The target was an Activator of Hsp90 ATPase 1 family protein from Mesorhizobium.

Target sequence: MSESAAPITKTVVIGAEPAKVWRILTTPEMIPQWMSDEELTVSLQGQAGGAIVMRGLLHGMPFENHGTIRTFEPGMSFAYSYWSTLSASRLADVPENHTVVSFDLAPADGGTLLTLTLSDFAEPAIRPHADLYWGPTLQILKAVCERA

Starting nanobody, numbered sequentially along the chain: QVQLVETGGGLVQPGGSLRLSCTASGFSISDYLMRWVRQAPGKGLEWLSGIRGKSGIKTYADSVKGRFTISRDNAKNTLYLQMNSLQPDDTAVYFCAAGPSNPLFIQVFDPGLFYWGQGTQVTVSS

Predicted complex (target, then binder):
Amino acid sequence: MSESAAPITKTVVIGAEPAKVWRILTTPEMIPQWMSDEELTVSLQGQAGGAIVMRGLLHGMPFENHGTIRTFEPGMSFAYSYWSTLSASRLADVPENHTVVSFDLAPADGGTLLTLTLSDFAEPAIRPHADLYWGPTLQILKAVCERA
Amino acid sequence: QVQLVETGGGLVQPGGSLRLSCTASGFSISDYLMRWVRQAPGKGLEWLSGIRGKSGIKTYADSVKGRFTISRDNAKNTLYLQMNSLQPDDTAVYFCAAGPSNPLFIQVFDPGLFYWGQGTQVTVSS
């Protein structure tokens, strides 16, 4: 099971300055622009230990993802753990079942190198779904950041 | 019953082209993030391209950008992948997949949210 538990790392070069990428990544009102085709509301207390909550619809089903910010270093690093109410029938809301999403930003020629790391998958099946979801999502995040 | 069926795979010479099709039944592809994914021999899954359900926004992995084009026909409930300039390292089983249109995935498998086709083999060889 170690392969199914291994972190996933994805990188993208974004043609915008780290400060702009940071703002789009961490401003609650901006997050729905790249994260969802459907209703999404985000609340975020921008500090380590702060709460992060995302509420919305997934194919008409209400959901809430909630968790804790692990890292909040403006312009450099943002990480949070979360648990989803969509998992409630099979996974208890305990720290062992939280998934970690981590973004790291660095200056690069052409703008910003963004590194996404996904880890702490509660079940083997979660990892390939997270892997396949975040590919297209990072490309949309890049496009939103690159708008004039 | 929900089903995704890929067709259009086969053997092609380097530099050649193929068009893959994926026909869905039991749900509307316009409600899902539809994706093409491949698995090369001895490798993990590699996401290639996606199209978001409502917005129709198309995305591509850097490895295929400029060579592959995703499209769909919502009336036929069919997803397409046009693959040009194929090379031997494009050899893989190609899968059509449907998943959540929302940025937040389900932490457990839910049959109503995640669908996979059986895959179609693409072999690029001289």
């Amino acid at each position: 099971m170690s392969e199914s538990a291994a972190p996933i790392t994805k990188t993208v070069v974004i043609g915008a300055e780290p400060a702009k990428v940071w703002r789009i990544l961490t401003t609650p009102e901006m997050i729905p622009q790249w994260m969802s085709d459907e209703e999404l509301t985000v609340s975020l207390q921008g500090q380590a230990g702060g709460a992060i909550v995302m509420r919305g619809l997934l194919h008409g089903m209400p959901f809430e993802n909630h968790g804790t910010i692990r890292t909040f270093e403006p312009g450099m690093s943002f990480a949070y753990s979360y648990w989803s109410t969509l998992s409630a029938s099979r996974l208890a809301d305990v720290p062992e079942n939280h998934t970690v999403v981590s973004f790291d930003l660095a200056p690069a020629d052409g703008g910003t190198l963004l590194t996404l790391t996904l880890s702490d998958f509660a079940e083997p099946a979660i990892r390939p779904h997270a892997d396949l979801y975040w590919g297209p999502t990072l490309q949309i995040l890049k496009a939103v950041c690159e708008r004039a | 019953q929900v089903q995704l069926v890929e067709t259009g795979g086969g053997l092609v010479q380097p530099g050649g082209s193929l068009r893959l099709s994926c026909t869905a039944s039991g749900f509307s592809i316009s409600d899902y993030l539809m994706r093409w994914v491949r698995q090369a021999p001895g490798k993990g899954l590699e996401w290639l391209s996606g199209i978001r359900g409502k917005s129709g926004i198309k995305t591509y992995a850097d490895s295929v950008k400029g060579r592959f084009t995703i499209s769909r026909d919502n009336a036929k409930n069919t997803l397409y992948l046009q693959m040009n300039s194929l090379q031997p390292d494009d050899t893989a089983v190609y899968f059509c997949a449907a998943g959540p249109s929302n940025p937040l995935f389900i932490q457990v498998f839910d049959p109503g949210l995640f669908y996979w086709g059986q895959g179609t083999q693409v072999t690029v060889s001289s």

All structures and effects of substitutions were inferred from computational predictions, and none was measured.

The first candidate changed the nanobody's Pro103 to Trp and Gln107 to Trp, both in CDR3, and ranked lower than the start. Pro103 had rested against target Met35, while Gln107 had hydrogen-bonded to target Ser84, Ser87, Asn97 and Thr99. The large indole rings may not have fitted, but the new complex was too uncertain to tell.

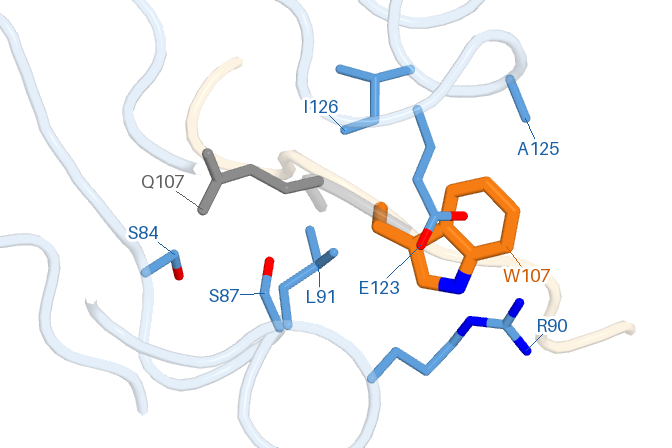
Gln107 to Trp, with the old side chain in gray, the new one in orange and target residues, including Ser87, Arg90 and Glu123, in blue. These views use one predicted model apiece and draw its polar contacts as dashes; the text goes by what most predictions agree on, which may be fewer bonds.

Ser55 to Ala in CDR2, with Leu104 to Ile in CDR3, was predicted to weaken binding greatly. Ser55 had hydrogen-bonded to target Asp37, and Leu104 had nestled among target Leu40, Met54 and Phe63. Alanine lacks the hydroxyl and isoleucine branches closer to the backbone, so either could have mattered, though no reliable structure emerged.

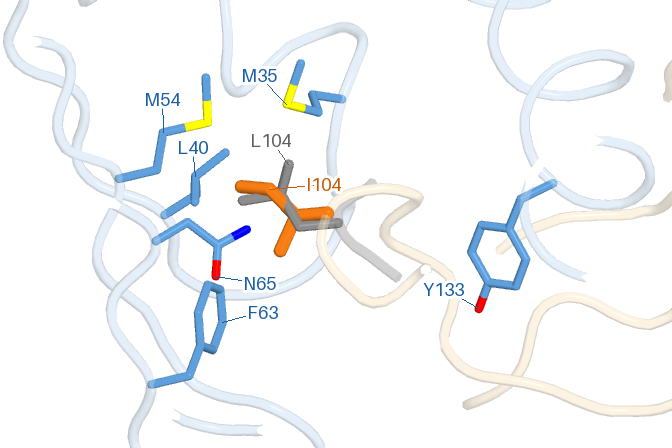
Leu104 to Ile near target Leu40, Met54 and Phe63.

Combining Lys54 to Tyr in CDR2 with Pro100 to Met in CDR3 ranked far lower. Lys54 had made a backbone hydrogen bond to target Asp37, and Pro100 had touched target Leu58. Removing proline may have loosened the loop, but the new contacts could not be established.

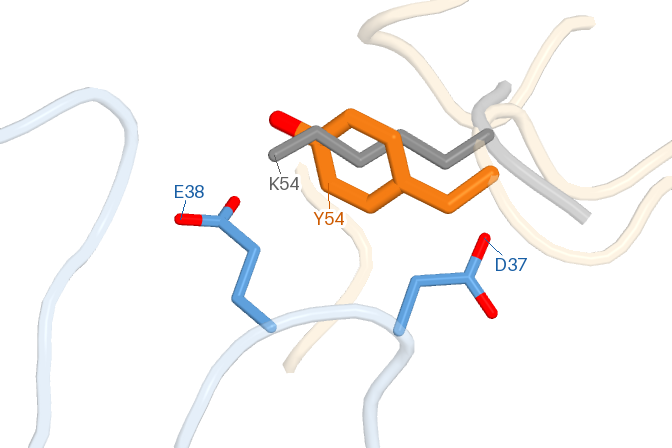
Lys54 to Tyr beside target Asp37 and Glu38.

Within CDR2, Arg52 to Thr plus Lys54 to Ile was predicted to be damaging. Both original residues had lain against target Asp37, with Arg52 also reaching target Ile140. The new arrangement was uncertain, although losing positive charge beside an acidic loop was a plausible cost.

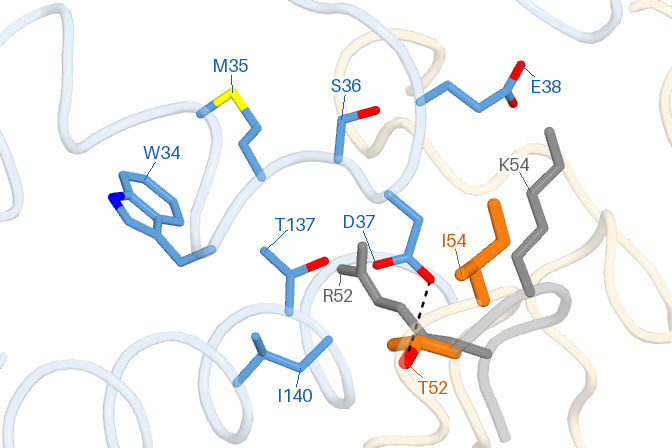
Arg52 to Thr and Lys54 to Ile around target Asp37, Glu38 and Ile140.

A candidate carrying Ser55 to Arg and, in CDR3, Phe105 to Leu ranked far lower. It gave up the hydroxyl that had bonded to target Asp37 and the ring that had met target Ile126 and Ala130. Without a dependable structure, neither loss could be singled out.

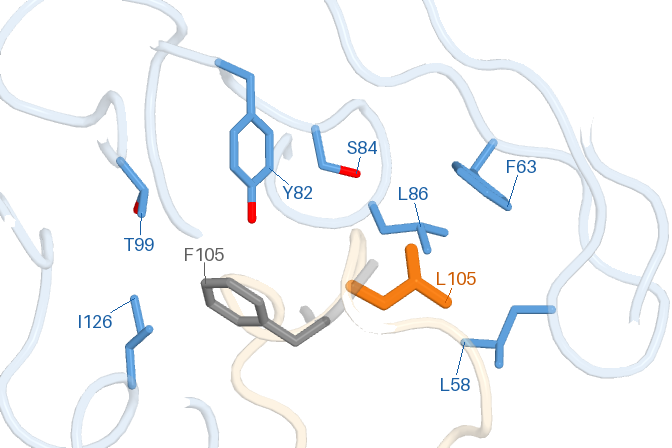
Phe105 to Leu among target Phe63, Tyr82 and Ile126.

Ser55 to Leu, together with Phe114 to Ser in CDR3, was predicted to be severely damaging. Leucine could not reproduce serine's side-chain hydrogen bond to target Asp37, and serine offered little to replace the ring against target His129. Where the new residues settled was unclear.

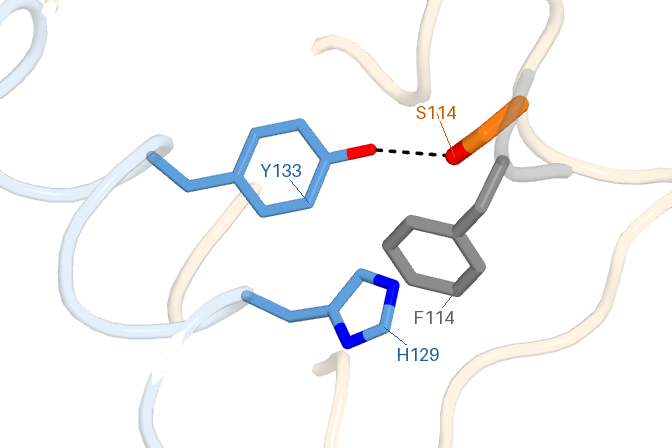
Phe114 to Ser beside target His129 and Tyr133.

On its own, Arg52 to Lys ranked lower, leaving the starting design as the current lead. Because lysine is also positive, charge alone seemed insufficient. Arginine's longer reach and flat guanidinium group may have better suited target Asp37 and Ile140, although the lysine variant could not be placed reliably.

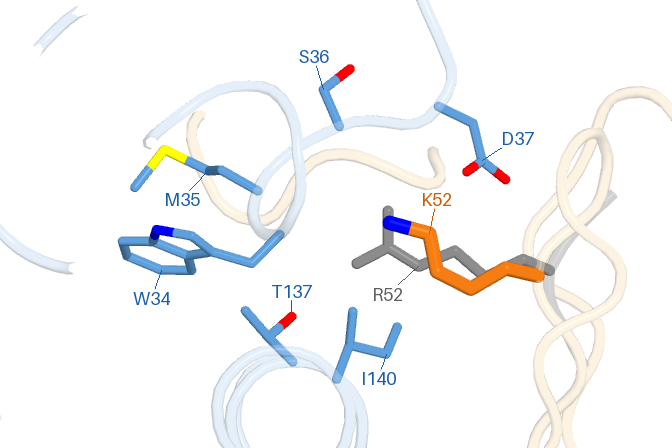
Arg52 to Lys near target Trp34, Met35, Asp37 and Ile140.

Lys58 to Ile in CDR2, with Asn102 to Ala in CDR3, was predicted to strengthen binding greatly, and both entered the current lead. Neither residue at position 58 touched the target consistently. Asn102 had hydrogen-bonded to target Ser36, whereas alanine sat against both Met35 and Ser36. The nanobody's Ser101 gained hydrogen bonds to target Ser36 and the Asp37 backbone, while its Gln107 lost the bond to target Thr99. The smaller side chain may have let the loop resettle, but an indirect contribution from Ile58 could not be excluded.

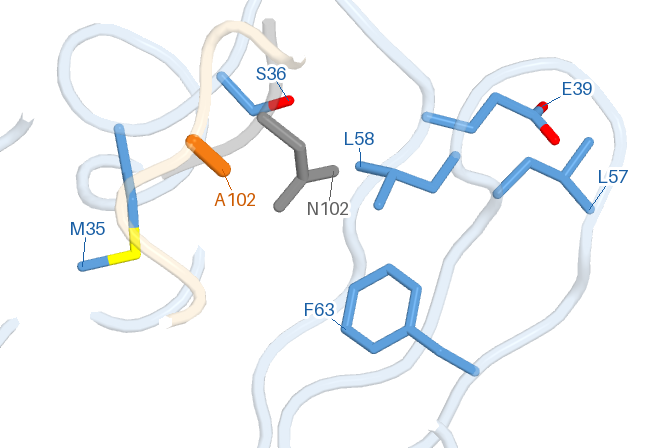
Asn102 to Ala beside target Met35 and Ser36.

Gln107 to Asp ranked higher and was carried forward. In the preceding lead, glutamine had only grazed target Arg90 and Ile126. Aspartate formed a salt bridge with target Arg90, hydrogen-bonded to Ser87 and leaned on Leu91 and Glu123. Nearby, the nanobody's Phe105 gained a backbone hydrogen bond to target Tyr82, and its Ile106 met target Ser87 and Leu91. These gains apparently outweighed the like charge of Glu123 and some lost contacts, including the bond from Ser101 to target Ser36.

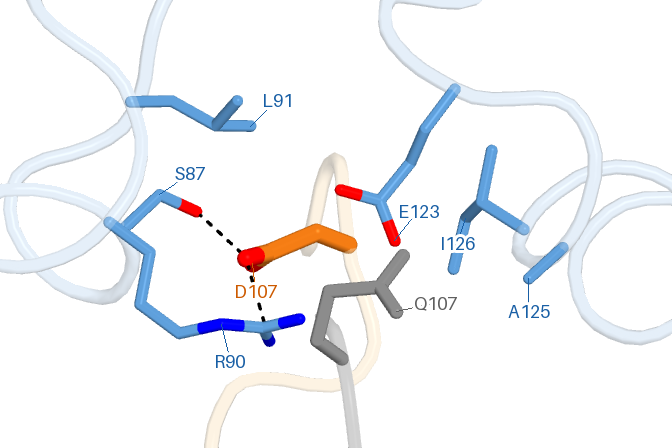
Gln107 to Asp among target Ser87, Arg90, Leu91 and Glu123.

Pairing Asp31 to Ser in CDR1 with Phe105 to Leu was predicted to weaken binding. Position 31 kept its backbone hydrogen bond to target His59. Leu105 likewise kept the backbone bond to target Tyr82 and lay against that residue, but lacked phenylalanine's contacts with target Ile126 and Tyr133. The missing ring was therefore the likelier cause.

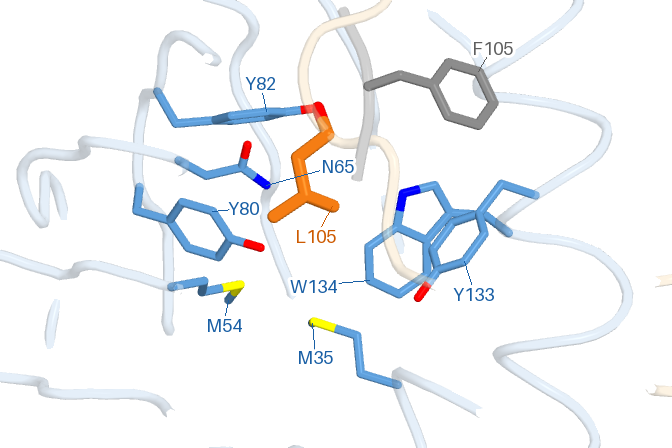
Phe105 to Leu near target Tyr82, Tyr133 and Trp134.

Asp31 to Ser alongside Leu33 to Phe, also in CDR1, was predicted to be advantageous, and both joined the current lead. Ser31 again preserved the bond to target His59. Where Leu33 had touched target Tyr133, phenylalanine also reached Pro136. The nanobody's Pro100 gained a backbone hydrogen bond to target Tyr133, while its Phe114 lost contact with that tyrosine. Aromatic rings stack well against proline, a plausible explanation, though neither substitution was tested alone.

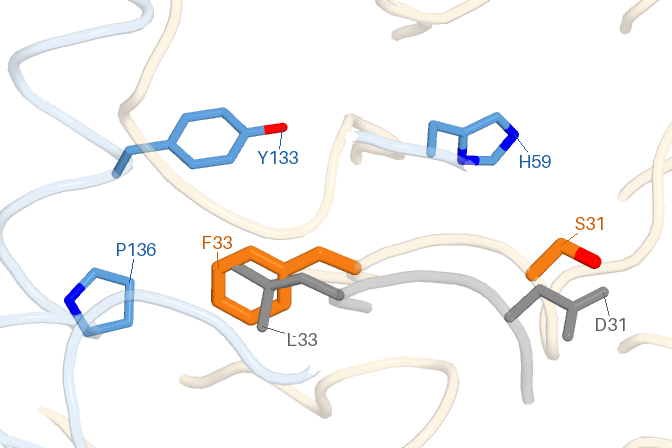
Leu33 to Phe and Asp31 to Ser with target His59, Tyr133 and Pro136.

In CDR3, Ala102 to Asp with Leu104 to Ile ranked lower. Aspartate added a hydrogen bond to target Ser36, which alanine had simply touched. Isoleucine stayed against target Phe63 but lost leucine's contact with target Met35 and its backbone hydrogen bond to target Asn65. The nanobody's Phe33 and Arg35 also parted from target Tyr133. Altered branching or the added charge may have shifted the loop, costing more than the new bond supplied.

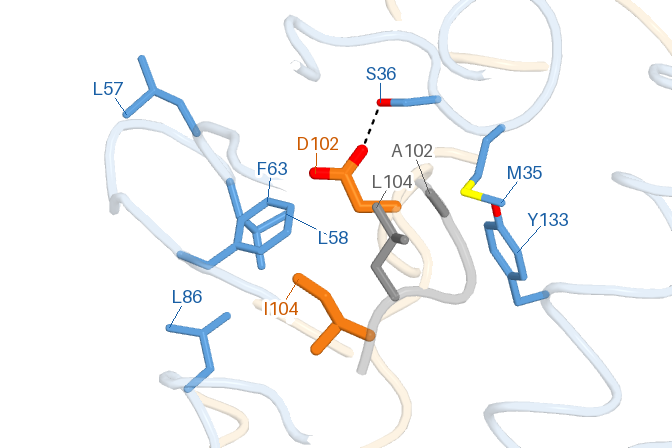
Leu104 to Ile and Ala102 to Asp near target Met35, Ser36 and Phe63.

Ser101 to Gly in CDR3 was predicted to be tolerated, ranking about level with the current lead, and was not kept. Serine had hydrogen-bonded to target Glu38, whereas glycine merely brushed target Met35, Asp37 and Leu58. That bond seemed to contribute little, perhaps because water could satisfy the same groups.

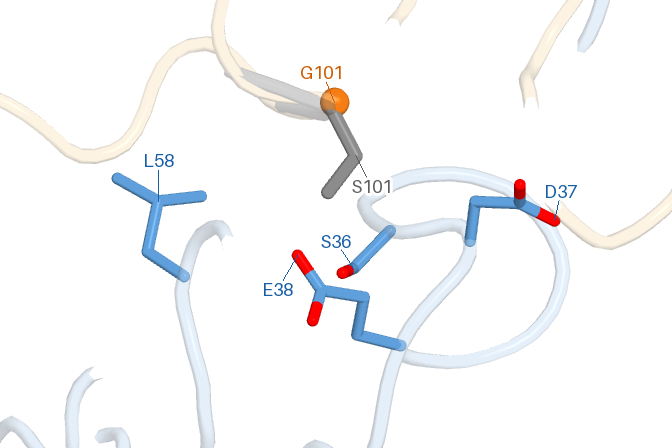
Ser101 to Gly beside target Ser36, Asp37, Glu38 and Leu58.

Lys54 to Arg plus Ser55 to Asn left predicted binding essentially unchanged, so the current lead stood. Both positions retained their backbone hydrogen bonds to target Asp37. Arginine kept the positive charge and also reached target Glu38, while asparagine rested against Asp37 without serine's side-chain bond. The nanobody's Tyr32 gained a hydrogen bond to target His59. Small gains and losses may have balanced, and the serine hydroxyl appeared replaceable in this setting.

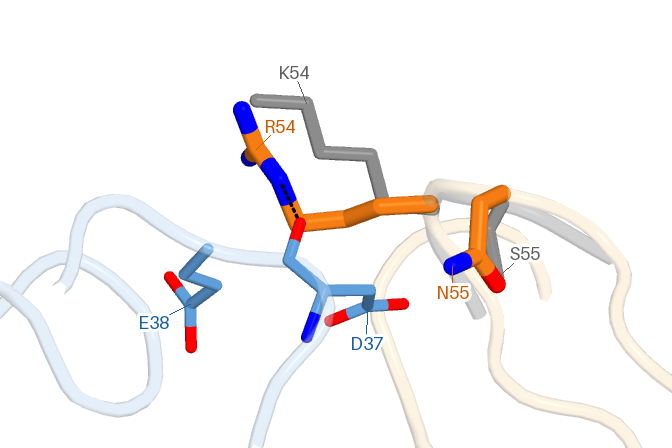
Lys54 to Arg and Ser55 to Asn beside target Asp37 and Glu38.

Changing Leu104 to Pro and Asp107 to Gln was predicted to be damaging. Proline touched target Tyr133 in place of leucine's contacts with Met35, Phe63 and Asn65. Glutamine hydrogen-bonded to target Ser87 and the backbones of Tyr82, Ser84 and Asn97, but gave up the salt bridge to Arg90. The extra hydrogen bonds apparently could not make up for the combined loss of charge pairing and hydrophobic fit.

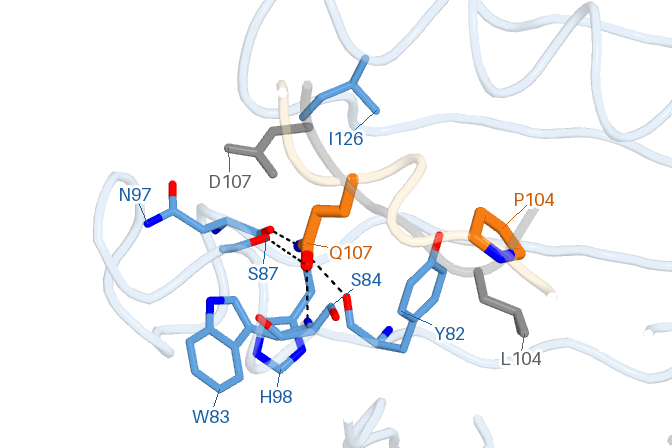
Asp107 to Gln and Leu104 to Pro with target Tyr82, Ser84, Ser87 and Asn97.

A candidate with Leu104 to Asn and Asp107 to Glu ranked lower than the current lead. Polar asparagine only skimmed target Asn65, losing leucine's hydrophobic contacts with Met35 and Phe63. Glutamate kept the negative charge yet made no lasting contact, suggesting that its extra length misplaced the carboxylate relative to target Ser87 and Arg90, or that the change at 104 moved the loop.

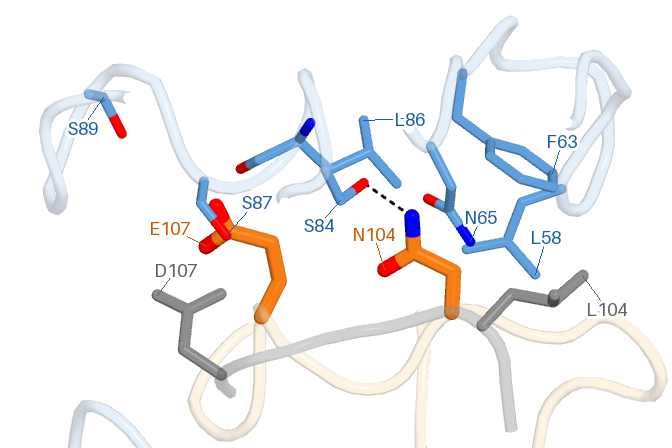
Leu104 to Asn and Asp107 to Glu near target Phe63, Asn65 and Ser87.

The best design overall carried Asp31 to Ser, Leu33 to Phe, Lys58 to Ile, Asn102 to Ala and Gln107 to Asp. It ranked far higher than the start, and its interface was predicted with confidence.

Final sequence: QVQLVETGGGLVQPGGSLRLSCTASGFSISSYFMRWVRQAPGKGLEWLSGIRGKSGIITYADSVKGRFTISRDNAKNTLYLQMNSLQPDDTAVYFCAAGPSAPLFIDVFDPGLFYWGQGTQVTVSS

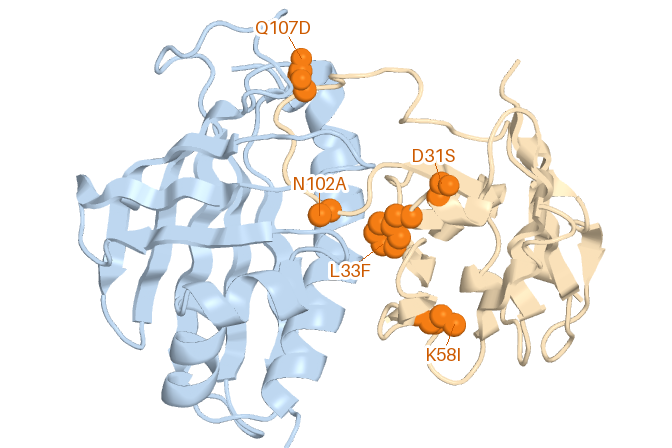
The whole final complex, with the target in pale blue, the nanobody in pale orange and side chains that differ from the start as orange spheres.

Against this target, the predictions favored a largely hydrophobic CDR3 with a well-placed negative charge: a small alanine at 102 beside target Ser36, leucine at 104 against target Met35 and Phe63, phenylalanine at 105 against target Ile126 and Tyr133, and aspartate at 107 pairing with target Arg90. Elsewhere they favored an aromatic ring at 33 against target Tyr133 and Pro136 and, facing target Asp37, arginine at 52, a positive residue at 54 and a small polar one at 55. The nanobody's framework residues Val37, Leu45, Trp47 and Trp116 surrounded target Leu132 but were never varied. The predictions argued against lysine at 52 and, on evidence from paired substitutions only, against tryptophans at 103 and 107, aspartate at 102, glutamate at 107, and replacing Pro100, Leu104, Phe105 or Phe114.